Researcher: A tryptophan sits in a loop at this site, just ahead of an aspartate and an asparagine. The target is a WG repeat-containing protein from Xanthomonas, possibly just one domain, and the design is a 94-residue minibinder.

Target: MGDPNSDRPVVPGCRLGADERLLLTPQALRRLTFDRDGLALLSVGARFYYVRADGRSLPVITWDNGPDGFTEGLTRGIFHGRIGFYDRQLREVIAPIHDFAWPFEHGVAAVCDGCSAGTPDTDGHTPMQGGHWYSIDRHNREVPAPKR

Starting binder: MEKPKDGQLFMKNRIFVEGKERTIMVYKTNDGYFEIWEVLDEEKNEFELLGRISEEEFEKLVREQQRKFKKKNYPMLYSDLLEDLVEKILKERR

The predicted pose of the binder on its target:
């Protein structure tokens, strides 16, 4: 699997493995650039992955030519089209069971079960439609919606 | 000529600021910053560093833009954030 974005290098010894995670040879891992938190970033196919030196990887929400970042220490990882929250060690904090989730703000995230992307507008923004929306804490427990 | 230093290419977007299409690269540096680079001539390896902000500042900008688009029920696009950021940088240089 190469990088379909010509701005990122192809990483030999990297292929898509089971459960949507990457398989990287030790040589491939040693070639990656890791930040001060021990994270590397790879683009494989239409997805962005965070990678750790021990070979763990996580596909994350991809926006226009960039990965989901970290907000309040968490990023939105993807598994079978569902969204969960993962820390910088790529440990699962909230299981990937939501159809969509906004990032955490003051310890609370709005999430959706049963929603889907609507029609993009003329500016390319795609609204979320339908579903059951509610707020959760970092333990995936429902909490009251935060005030505006 | 300058090129981005060590780090990871986080995103590369085309945006419009001050009536001009600009190609912007954002690098996440090894020491915890995001560097905002404009591509002047990729074939000649000509780049310009527009600005450098901490990871905390970048996350704050993302939260602010996300909050704005959440009220409209739209997910944010990185291009929207970059247009605002680059416009601010260029105005401050004048």

Modeller: That is the target's Trp63. All structures and outcomes here are computed predictions, not measurements. Each variant is compared with the template, the best design so far.

Researcher: Does asparagine in place of Glu55, with histidine in place of Asn73, improve, impair or maintain binding?

Modeller: It likely impairs it. Helix position 55 loses its salt bridge to the target's Arg88, though it also escapes the like-charged Asp37. In the binder's loop, His73 still bonds to the backbone of target Met128 and adds contact with Trp133. Binder Asn13 loses a hydrogen bond to the backbone of target Asp64. Neither mutation can be blamed alone.

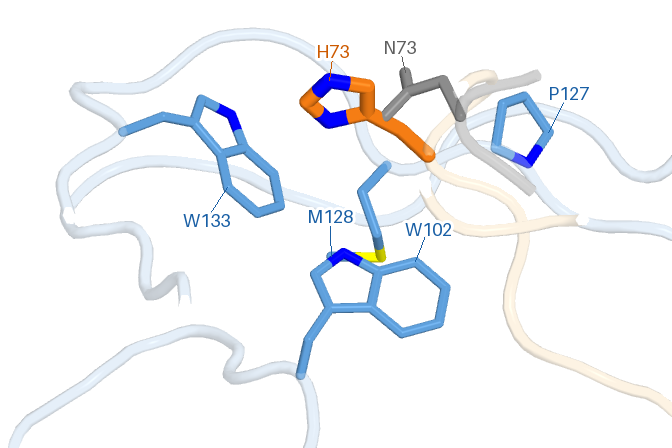
Histidine in place of Asn73 near Trp102, Met128 and Trp133, with the old side chain gray, the new one orange and target residues blue. Only one of the repeated predictions is pictured each time, with dashes for its possible hydrogen bonds; the text follows the consensus of the predictions, so the two can differ.

Researcher: What happens with glycine in place of Pro75 and phenylalanine in place of Tyr78?

Modeller: Predicted binding falls sharply. Gly75 gains a backbone hydrogen bond to target Thr126 but gives up proline's contact with Trp63. Phe78, in the second helix, still lies against the target's Trp63, Gly66 and Pro67, but has no hydroxyl to bond with the Pro67 backbone. Either loss could matter.

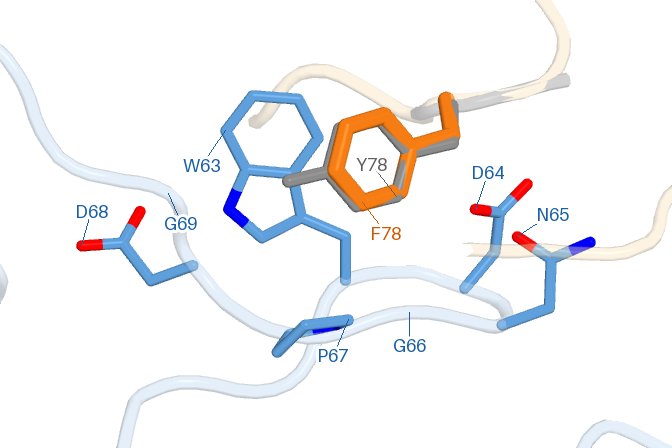
Phenylalanine in place of Tyr78, with the target loop from Trp63 to Gly69.

Researcher: How does leucine in place of both Glu42 and Glu55 look?

Modeller: Poor; predicted binding deteriorates. Loop position 42 sheds a like charge near target Asp7, and position 55 loses both its Arg88 bridge and its Asp37 repulsion. Neither leucine finds a lasting partner, perhaps because these charged surroundings offer little nonpolar surface.

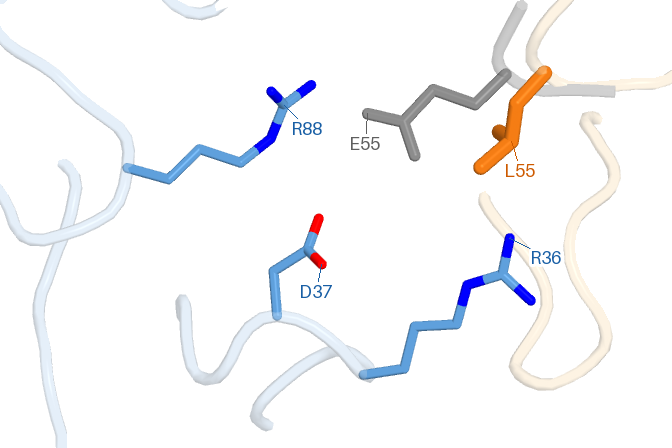
Leucine in place of Glu55, with target Arg36, Asp37 and Arg88.

Researcher: Is asparagine in place of Glu42 beneficial, detrimental or neutral?

Modeller: Neutral, by prediction. The like charge near target Asp7 disappears and no stable contact replaces it, suggesting that the repulsion costs little.

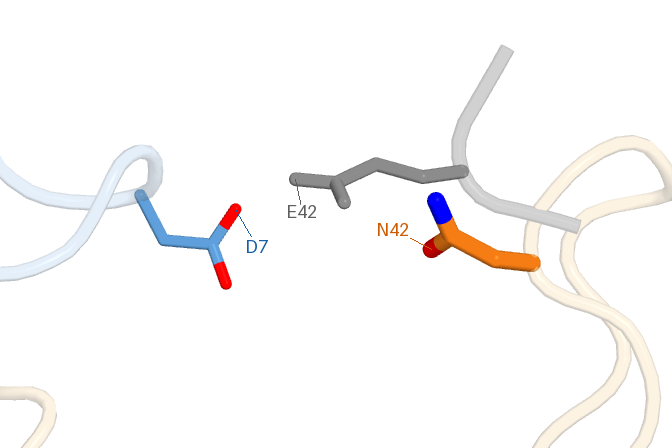
Asparagine in place of Glu42, with target Asp7.

Researcher: Might valine in place of Glu55 be expected to bind more poorly?

Modeller: No, binding should be similar. Valine makes no lasting contact, and losing the attraction to target Arg88 may be offset by losing the repulsion from Asp37. That bridge alone therefore seems not to explain the earlier declines.

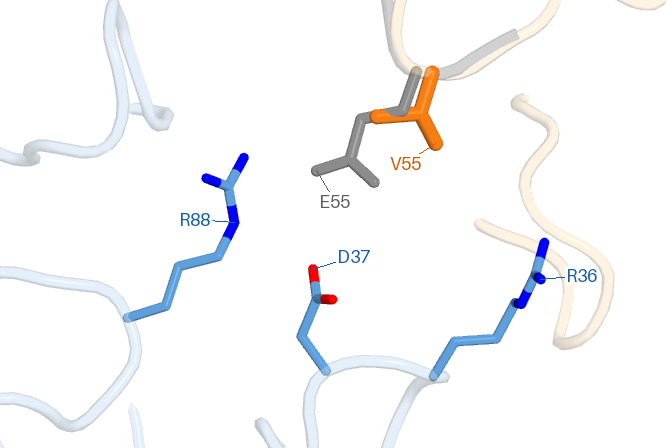
Valine in place of Glu55, with target Arg36, Asp37 and Arg88.

Researcher: Estimate the effect of aspartate in place of Glu42, valine in place of Glu55 and serine in place of Glu59.

Modeller: They likely impair binding. None holds a target contact. Glu59, in the first helix, rests against target Phe70 and forms another bridge to Arg88, so this variant leaves that arginine without either glutamate. Since Val55 alone is tolerated, Ser59 is a plausible cause, though it is not isolated.

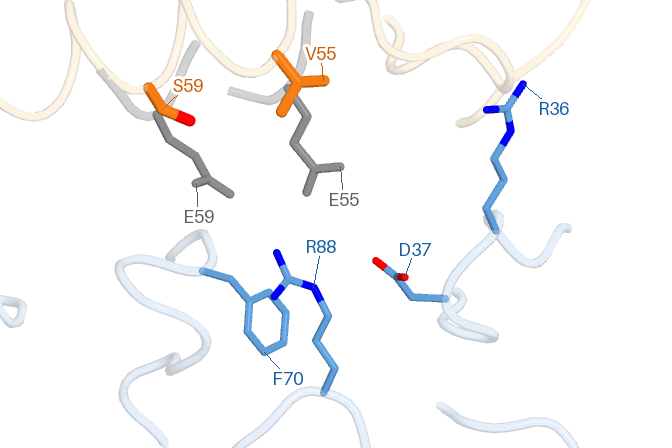
Valine in place of Glu55 and serine in place of Glu59, with target Asp37, Phe70 and Arg88.

Researcher: What happens to binding with isoleucine in place of Phe10?

Modeller: It likely goes down. Phe10, in the first strand, lies against target Pro67 and makes a backbone hydrogen bond to Arg8. Isoleucine loses that bond and only grazes the target's Leu41, Gly66 and Pro67. A flat ring probably covers the proline better than a short, branched chain.

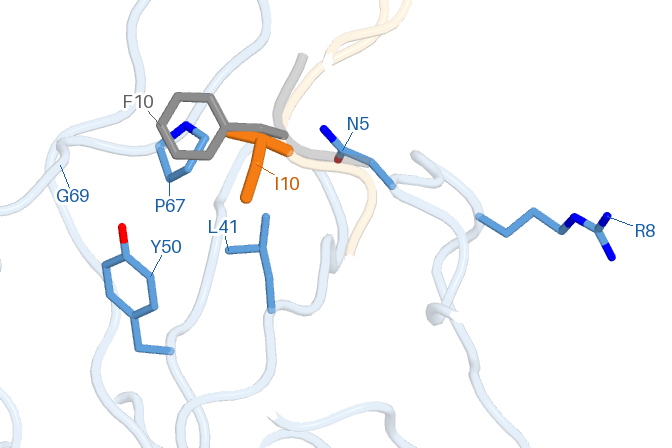
Isoleucine in place of Phe10, with target Arg8, Leu41, Tyr50 and Pro67.

Researcher: How about lysine in place of Asn30 with arginine in place of Leu77?

Modeller: Promising: predicted binding improves, and this becomes the template. Leu77, in the binder's loop, simply rests against target Asp64 and His125. Arginine keeps the His125 contact and adds hydrogen bonds to it and to the Asp123 backbone, as suits a long donor near an acidic loop. Position 30 only brushes the target around Thr33 either way, so Arg77 is the likelier contributor.

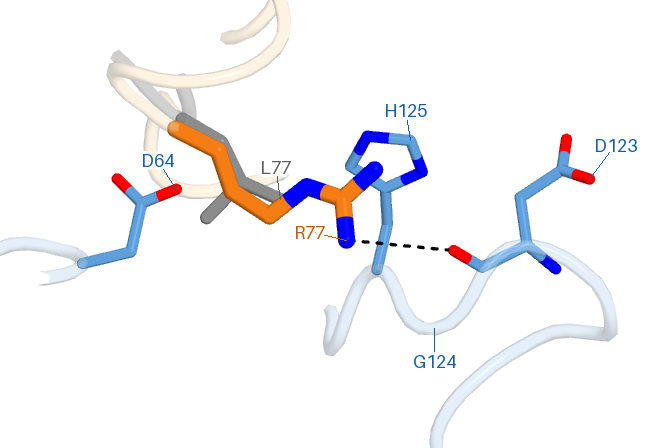
Arginine in place of Leu77, with target Asp64, Asp123, Gly124 and His125.

Researcher: Choose a label for arginine in place of Lys28.

Modeller: Detrimental, in the prediction. Both side chains reach from the second strand to form a salt bridge with target Asp35, and both sit near the like-charged Arg88. The contacts do not explain the difference.

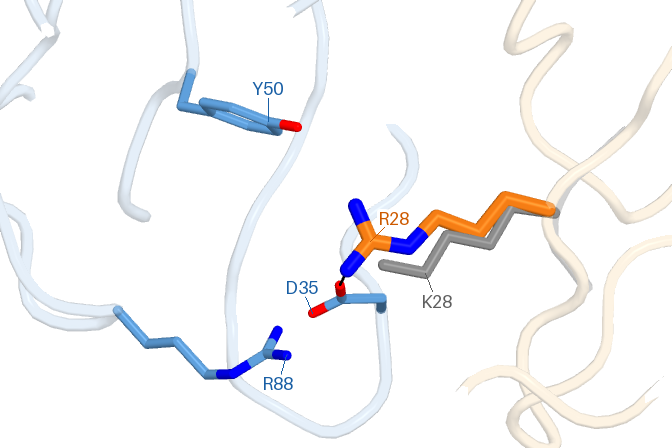
Arginine in place of Lys28, with target Asp35, Tyr50 and Arg88.

Researcher: Might tyrosine in place of Phe69, glutamine in place of Lys70 and phenylalanine in place of Asn73 weaken binding?

Modeller: No, it should be similar. Tyr69 and Gln70 preserve the first helix's contacts with target His125 and Trp102. Phe73 keeps the backbone pairing with target Met128 and trades its other contacts there for Trp133. Gains and losses may cancel, and the template stays.

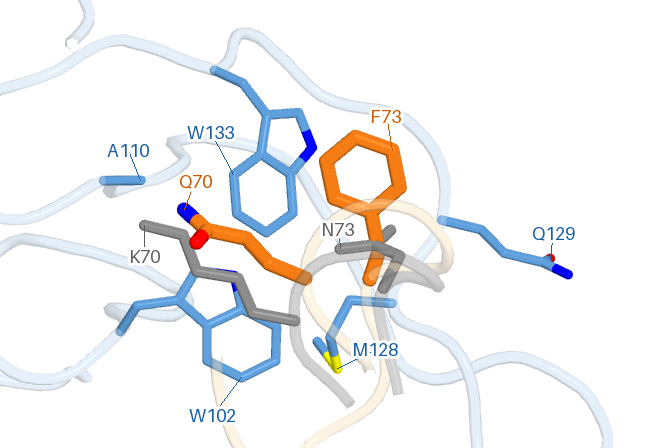
Phenylalanine in place of Asn73 and glutamine in place of Lys70, with target Trp102, Met128 and Trp133.

Researcher: Estimate the effect of tyrosine in place of Arg67 with methionine in place of Tyr78.

Modeller: They likely impair binding greatly. Helix position 67 loses its salt bridge to target Glu105 and leans on Arg148 instead. Met78 still touches target Trp63 but loses Gly66 and the Pro67 hydrogen bond. Both variants lacking Tyr78 fare much worse, which points to its hydroxyl, although each carries a second mutation.

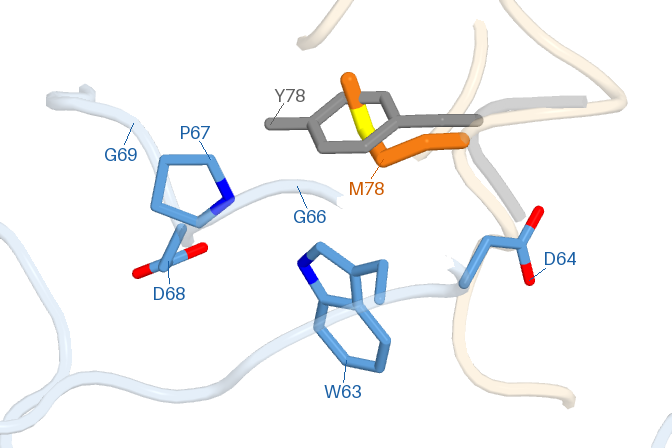
Methionine in place of Tyr78, with target Trp63, Asp64, Gly66 and Pro67.

Researcher: What happens with valine in place of Met11?

Modeller: Binding likely goes up, and the template takes this mutation. Methionine hardly reaches the target's Asn65 and Gly66, while valine settles against both. Its compact, branched side chain suits a strand and may let the two chains sit closer.

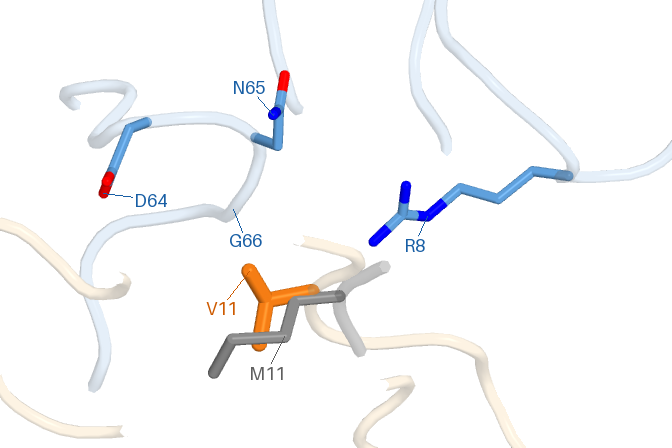
Valine in place of Met11, with target Arg8, Asp64, Asn65 and Gly66.

Researcher: How does leucine in place of Pro75 look?

Modeller: Promising: predicted binding improves, and it is carried forward. Proline here touches the target's Trp63, Phe100, Trp102 and Met128. Leucine exchanges Trp102 for Thr126 and, having the amide hydrogen that proline lacks, can bond to the Thr126 backbone. Glycine makes that bond too, but leucine also fills the hydrophobic patch, so the combination probably matters.

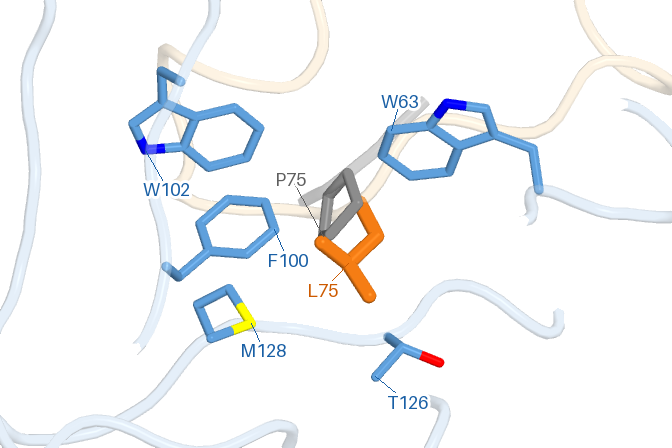
Leucine in place of Pro75, with target Trp63, Phe100, Trp102, Thr126 and Met128.

Researcher: Which label fits methionine in place of Val11, glutamate in place of Tyr74 and asparagine in place of Arg77?

Modeller: Strongly detrimental, by prediction. The variant has no reliable bound arrangement, so its contacts are unknown. In the template, Val11 meets target Asn65 and Gly66, Tyr74 covers His125, Thr126 and Pro127, and Arg77 bonds to the Gly124 backbone. Disturbing these together may remove too much support.

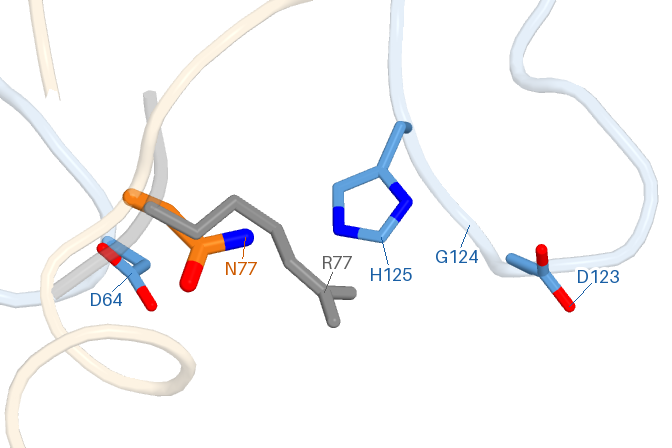
Asparagine in place of Arg77, laid onto the earlier design's pose, with target Asp64, Asp123, Gly124 and His125.

Researcher: Might tyrosine in place of both Phe10 and Phe47, with glutamate in place of Gln66, bind more poorly?

Modeller: No, it should bind better, and all three enter the template. Tyr10 preserves the contacts with target Arg8 and Pro67, while strand position 47 makes no lasting contact either way. Glu66, in the first helix, keeps target Pro103 and adds Trp63, Trp102 and a salt bridge to Arg76, despite the nearby Asp68. Binder Lys12 also gains backbone pairing with target Asn65. Glu66 looks the likeliest contributor, but it is not isolated.

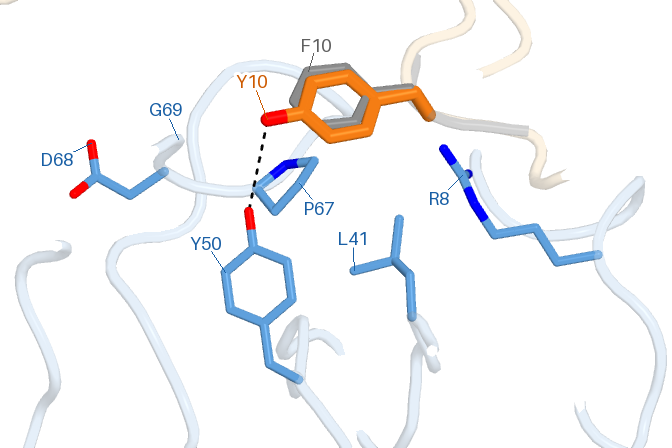
Tyrosine in place of Phe10, with target Arg8, Leu41, Tyr50 and Pro67.

Researcher: Does phenylalanine in place of Tyr74 improve, impair or maintain binding?

Modeller: It likely maintains it, and the template keeps tyrosine. Either ring covers the target's His125, Thr126 and Pro127, so this hydroxyl appears dispensable.

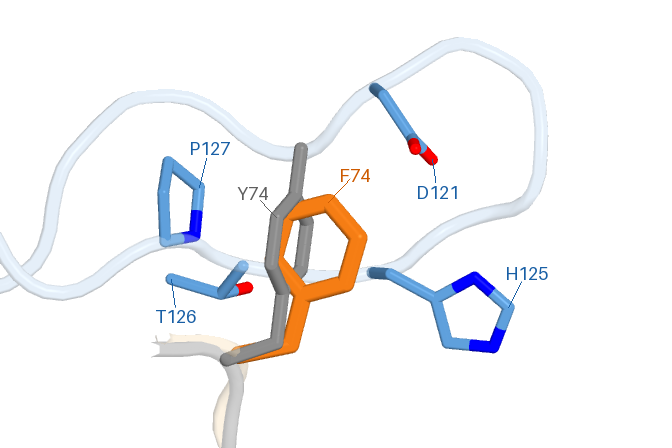
Phenylalanine in place of Tyr74, with target Asp121, His125, Thr126 and Pro127.

Researcher: Which design comes out best?

Modeller: The one carrying Tyr10, Val11, Lys30, Tyr47, Glu66, Leu75 and Arg77. It has a confidently modelled interface and is predicted to bind far better than the start.

Final binder: MEKPKDGQLYVKNRIFVEGKERTIMVYKTKDGYFEIWEVLDEEKNEYELLGRISEEEFEKLVREQERKFKKKNYLMRYSDLLEDLVEKILKERR

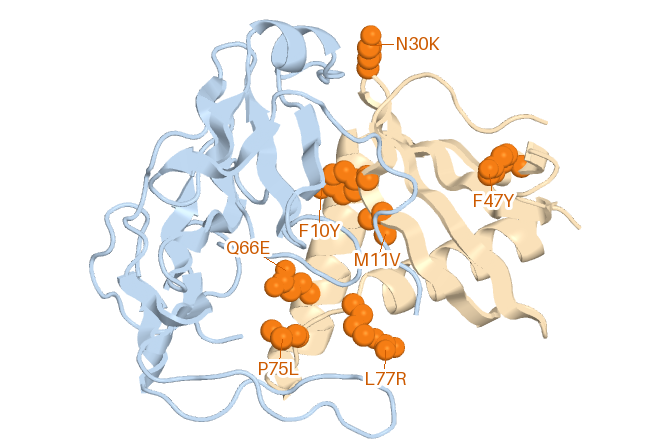
The final complex, with the target pale blue, the binder pale orange and side chains that differ from the start as orange spheres.

Researcher: What does this target want from a binder?

Modeller: The predictions favor close cover of its loop from Trp63 to Pro67, using an aromatic ring at binder position 10, compact valine at 11, leucine at 75 and tyrosine at 78, with Ser79 bonding to target Asp64. The target loop around His125 suits a ring at 74 and a long hydrogen-bond donor at 77.

The favored design also pairs binder Lys28, Glu59, Glu66 and Arg67 with target Asp35, Arg88, Arg76 and Glu105, respectively, though apart from Lys28, the evidence for these comes from combined mutations. Positions 42 and 55 each tolerate an uncharged replacement, with no predicted gain. The predictions argue against isoleucine at 10, arginine at 28, removing both glutamates facing target Arg88, changing 11, 74 and 77 together as seen here and, probably, giving up Tyr78.